The target is the outer membrane lipoprotein-sorting protein from Cerasicoccus.

Target sequence: MKYSLLGLLLACCLLATGFRPVSPEDRARELIQRTEGHFGIREHAELYRYVRATSDGEIYDGHMLIIFRYEKDEVNGVFRLLPDNDNEGVTLISQQLPGKLPALGVYDHNKDTGGPVETEELHQKLGDTDWFFEGIYDDDKNPWTYRNTGSITYRGTSADVIEATYSDKRLKDAVGYDHRRILIRQSDDQPLSSEFYNSEGQLIYVIDLLGSEHFEYQGKEQARTKQLQLIDFDAGSTTVFTRIRSNWNPQLPADIFELDFAPKWDKSTDDMVVSKLLRDQPAN

Starting minibinder sequence: MKDEVLEKLEELEKRAQASEDPKEILSLLKQALEILRKEPEISLDLQKEFAIFFSEAQLKLVANPEEYKELEEAWKELKEKIKNQ

All structures and binding effects described here are computed estimates that await experimental confirmation.

The first step is E72R, and under this edit interaction with the target is predicted to be about the same. Glu72 lies in the binder's fourth helix and makes no lasting contact with the target, nor does the arginine that replaces it. Elsewhere, binder Arg37 gains hydrogen bonds to the backbone of target Leu203 and Phe233, while target Thr238 gains packing from binder Leu59 but loses its hydrogen bonds to binder Ser55 and Gln58. These shifts bring no net advantage, and the starting sequence remains the working design.

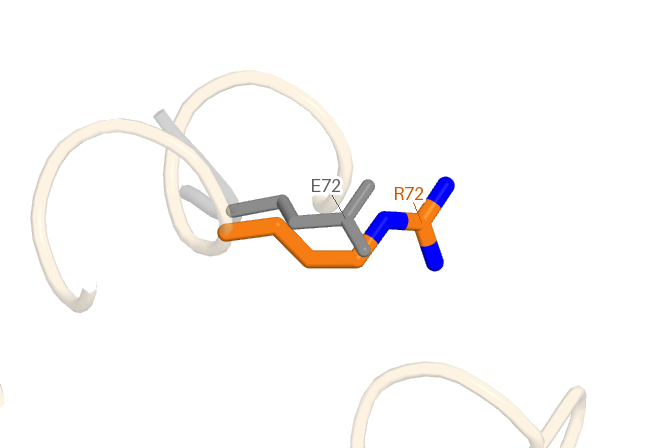
E72R, with the old side chain in gray and the new one in orange; target residues, blue in close-ups, are too distant to appear here. The close-ups each come from a single predicted structure, whose polar contacts are dashed; the discussion ignores those that don't recur across predictions.

Swapped into the working design, K48Y is predicted to impair binding severely. Lys48, in the binder's third helix, forms a salt bridge with target Glu195, hydrogen-bonds to target Tyr154 and Ser193, and rests against target Tyr154, Glu195, Leu203 and Val206. Lysine suits such a site because a flexible hydrocarbon chain carries its charged tip. Tyrosine is bulky and neutral, which may be why this variant cannot be placed reliably on the target.

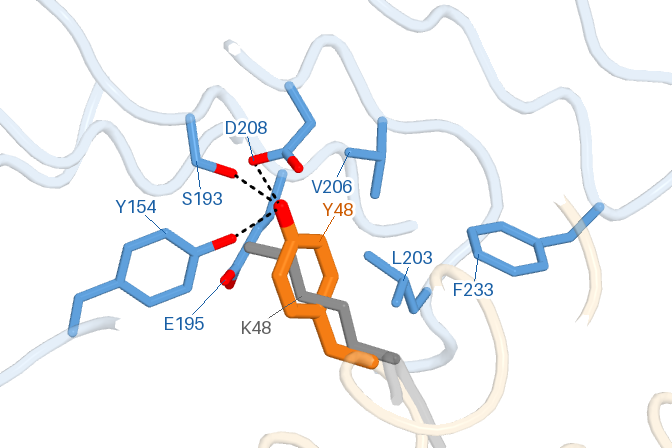
K48Y among target Tyr154, Ser193, Glu195, Leu203 and Val206.

With K48R, the modelled interface is likely far worse than that of the working design. Arginine keeps the positive charge, yet no dependable bound arrangement emerges. Charge alone therefore seems insufficient: the broad, flat guanidinium group may not fit where lysine's compact ammonium group meets three partners at once.

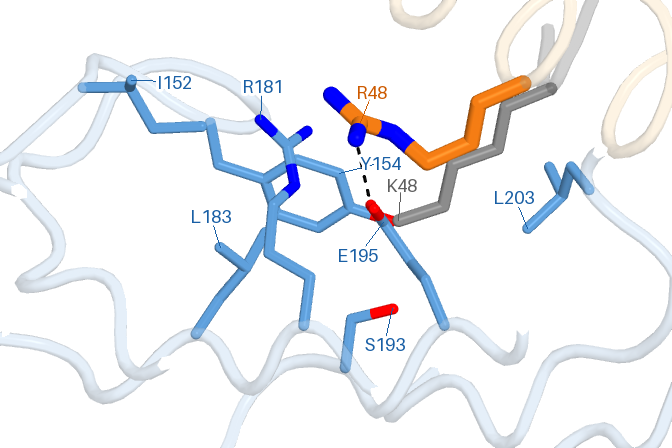
K48R beside target Tyr154, Arg181, Ser193 and Glu195.

Following K48H, the target is expected to be bound far less well than by the working design. The binder's position is again uncertain. Histidine is shorter than lysine and mostly uncharged at neutral pH, so it probably cannot reproduce the salt bridge to target Glu195. Lys48 stays.

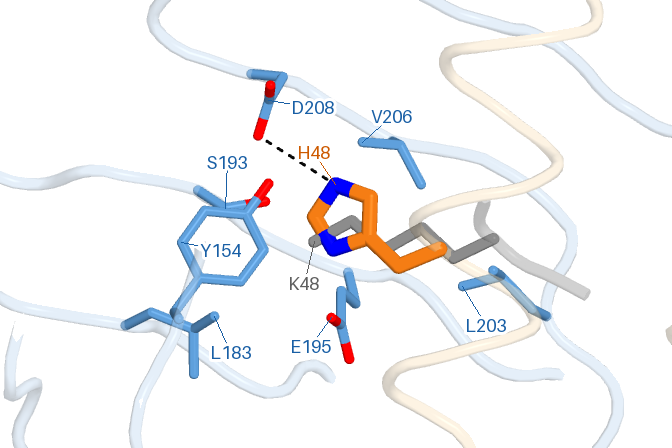
K48H with target Tyr154, Ser193, Glu195 and Asp208.

L59V renders the binder less potent in its predicted binding. Leu59, further along the third helix, packs against target Ala53, whereas valine only grazes target Val51, Ala53 and Val240. Binder Gln58 also loses its hydrogen bond to the backbone of target Thr54. Valine appears too short to cover this patch of small hydrophobic residues, and the edit is dropped.

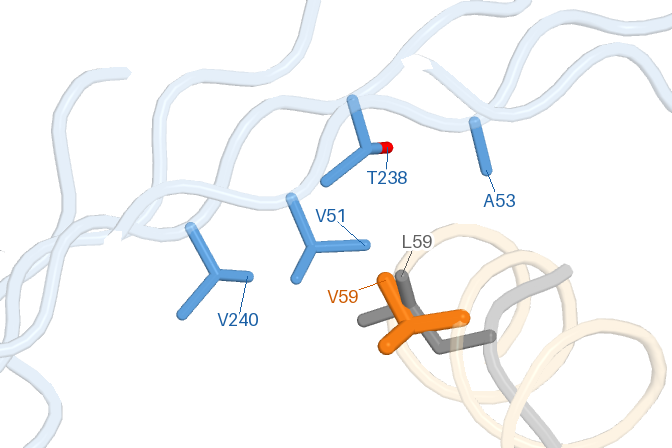
L59V facing target Val51, Ala53, Thr238 and Val240.

When introduced into the working design, L44F greatly weakens computed binding. Leu44, early in the third helix, leans on target Tyr197. Two aromatic rings can pack well together, but the phenylalanine variant yields no trustworthy complex, suggesting that the space beside this tyrosine does not accommodate a rigid ring.

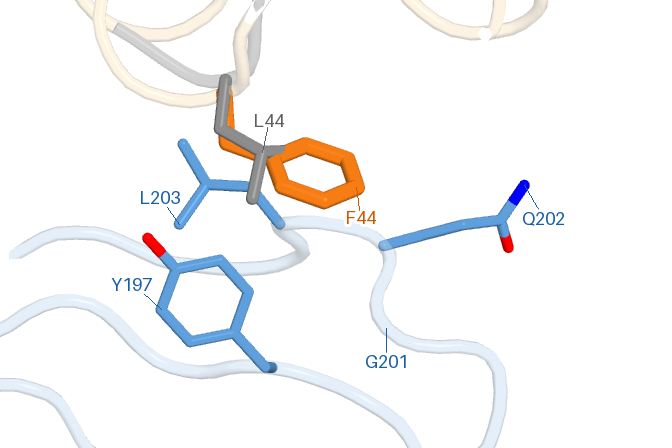
L44F near target Tyr197, Gly201, Gln202 and Leu203.

Under the paired edits R37E and Q58E, interaction with the target is predicted to be strongly disfavoured. Arg37, in the binder's second helix, makes a salt bridge with target Asp234. Gln58, in the third, hydrogen-bonds to target Thr238 and to the backbone of target Ala53, Thr54 and Gly236. The variant has no well-defined binding mode. Glu37 would plausibly repel the aspartate, and Glu58 lacks the amide that lets glutamine donate hydrogen bonds, but the loss cannot be assigned to either edit alone. Neither is kept.

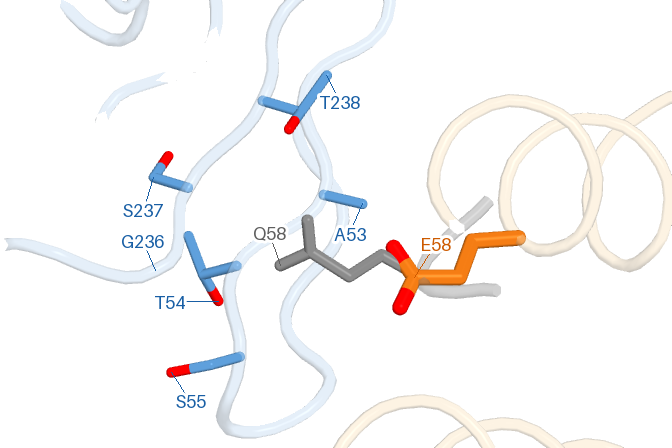
Q58E with target Ala53, Thr54, Gly236 and Thr238.

Placed in the working design, F54L is expected to impair binding. Phe54, in the third helix, lies against target Gly236, where the absence of a side chain leaves the backbone open to a flat ring. Leucine makes no persistent contact, presumably for lack of reach and breadth, and binder Gln58 loses its hydrogen bond to target Thr238. The edit is set aside.

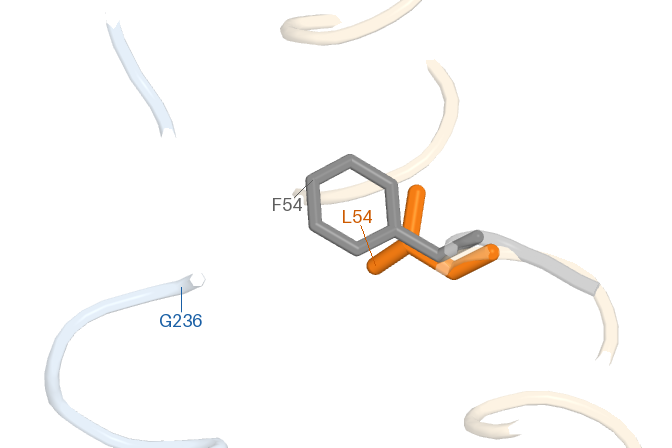
F54L opposite target Gly236.

For I52V, the computed interface is likely worse than that of the working design. Ile52, also in the third helix, packs against target Ile231. Valine, one carbon smaller, merely brushes that residue and target Arg155, Asp208 and Gln229. Looser hydrophobic packing is the probable cost, and Ile52 is retained.

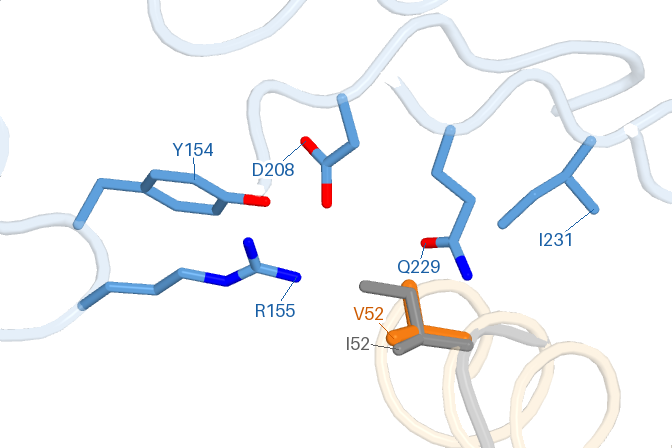
I52V among target Arg155, Asp208, Gln229 and Ile231.

Following L44I, the target is predicted to be bound about as well as by the working design. Isoleucine preserves leucine's contact with target Tyr197 and adds one with target Leu203. The site seems to tolerate a differently branched aliphatic chain of the same size, but the extra contact brings no clear gain, so Leu44 stays.

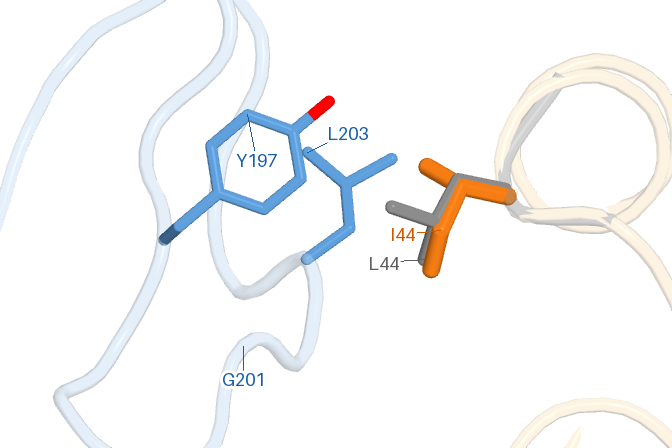
L44I beside target Tyr197, Gly201 and Leu203.

L44Y leaves the binder with weaker predicted binding. Where leucine sits against target Tyr197, tyrosine gives a complex too uncertain for its contacts to be read. Taken with the phenylalanine and isoleucine variants, this points to a preference for medium-sized aliphatic side chains over rings. The working design is unchanged.

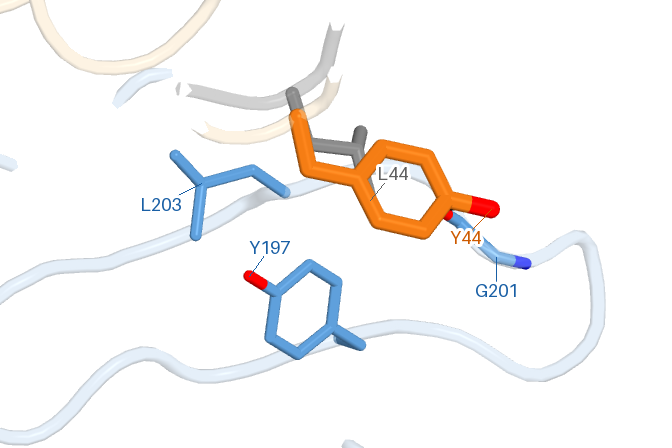
L44Y near target Tyr197, Gly201 and Leu203.

When introduced into this binder, Y68T improves predicted binding. Neither tyrosine nor threonine at this fourth-helix position holds a contact with the target. Binder Leu59 gains packing against target Thr238, while binder Ser55 and Gln58 lose their hydrogen bonds to that residue and binder Val62 loses its packing against target Ile59. These contacts do not explain the improvement. Y68T is carried into the working design.

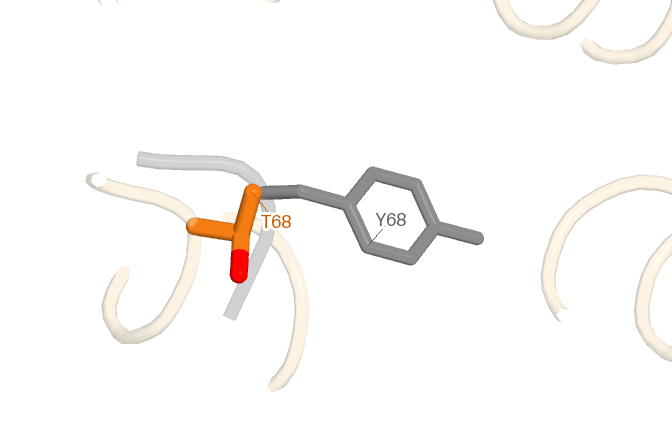
Y68T, with no target residue near enough to be drawn.

Under F54Y and L59F together, interaction with the target is predicted to be favoured. In the working design, Phe54 now only skims target Gly236, whereas Tyr54 packs against it and hydrogen-bonds to its backbone. Binder Leu59 covers target Val51, Ala53 and Thr238, and Phe59 extends that coverage to target Val240. Nearby, binder Lys30 gains contact with target Gly236, and binder Ser55 and Gln58 gain hydrogen bonds to target Thr238 and the target Ala53 backbone, respectively. The new hydroxyl and the broader hydrophobic surface could each help, although this step does not separate them. Both edits join the working design.

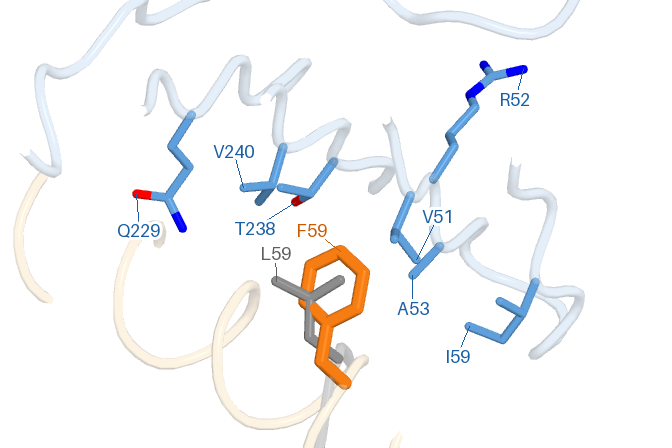
L59F facing target Val51, Ala53, Thr238 and Val240.

Swapped into this working design, K48I sharply impairs modelled binding. Lys48 still holds its salt bridge to target Glu195 and its hydrogen bonds to target Tyr154 and Ser193. An isoleucine side chain can make none of these, and the variant finds no convincing position on the target. Hydrophobic bulk apparently cannot replace the charged tip, so lysine is kept.

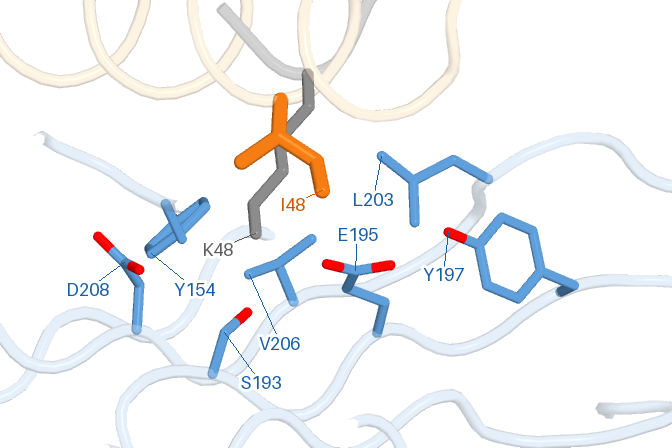
K48I among target Tyr154, Ser193, Glu195, Leu203 and Val206.

With L26I, the predicted interface is likely better than that of the working design. Leu26, in the second helix, just reaches target Gly57, and isoleucine lightly touches target Thr54 and Ser55 as well. Its branching may fit this turn of the target more closely, though such faint contacts hardly account for the gain. The edit is kept.

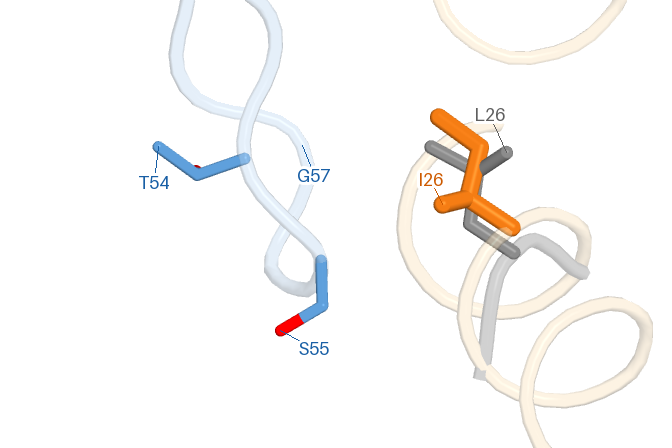
L26I beside target Thr54, Ser55 and Gly57.

The best design overall carries L26I, F54Y, L59F and Y68T. Its predicted binding is far better than that of the starting design, and its interface is modelled with confidence.

Final sequence: MKDEVLEKLEELEKRAQASEDPKEIISLLKQALEILRKEPEISLDLQKEFAIFYSEAQFKLVANPEETKELEEAWKELKEKIKNQ

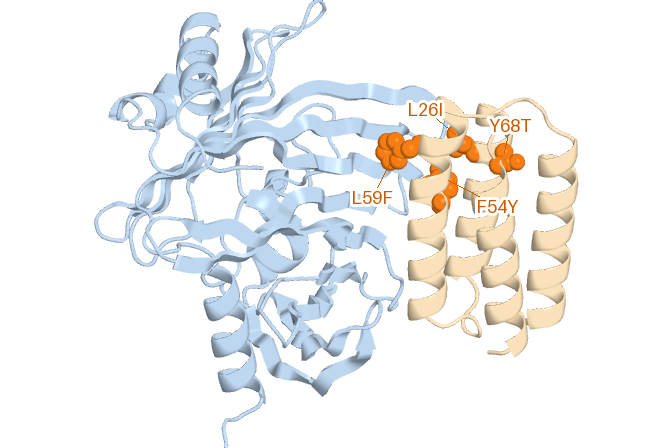
The whole final complex, with the target in pale blue, the binder in pale orange and the side chains that differ from the start as orange spheres.

Against this target, the predictions favour a binder that lays its third helix across the target's strands. The most demanding position tested is binder 48, where lysine joins target Glu195, Tyr154 and Ser193, and where arginine, histidine, tyrosine and isoleucine all fare far worse. Nearby, binder Asp45 pairs with target Arg181, and binder position 44 does best with leucine or isoleucine against target Tyr197, with aromatic rings to be avoided.

Further along the helix, the predictions favour side chains large enough to reach the target's surface: isoleucine over valine at 52 and, as a pair, Tyr54 against target Gly236 and Phe59 over the patch around target Val51, Ala53 and Val240. The smaller residues tried at these three positions all weaken computed binding. Binder Ser55 and Gln58 supply hydrogen bonds around target Thr238, while the second helix adds salt bridges from Lys23 to target Glu58 and from Arg37 to target Asp234. Making binder positions 37 and 58 both acidic is strongly disfavoured. The predictions also prefer binder Ile26 at the rim of the interface and Thr68 outside it, for reasons the contacts leave open.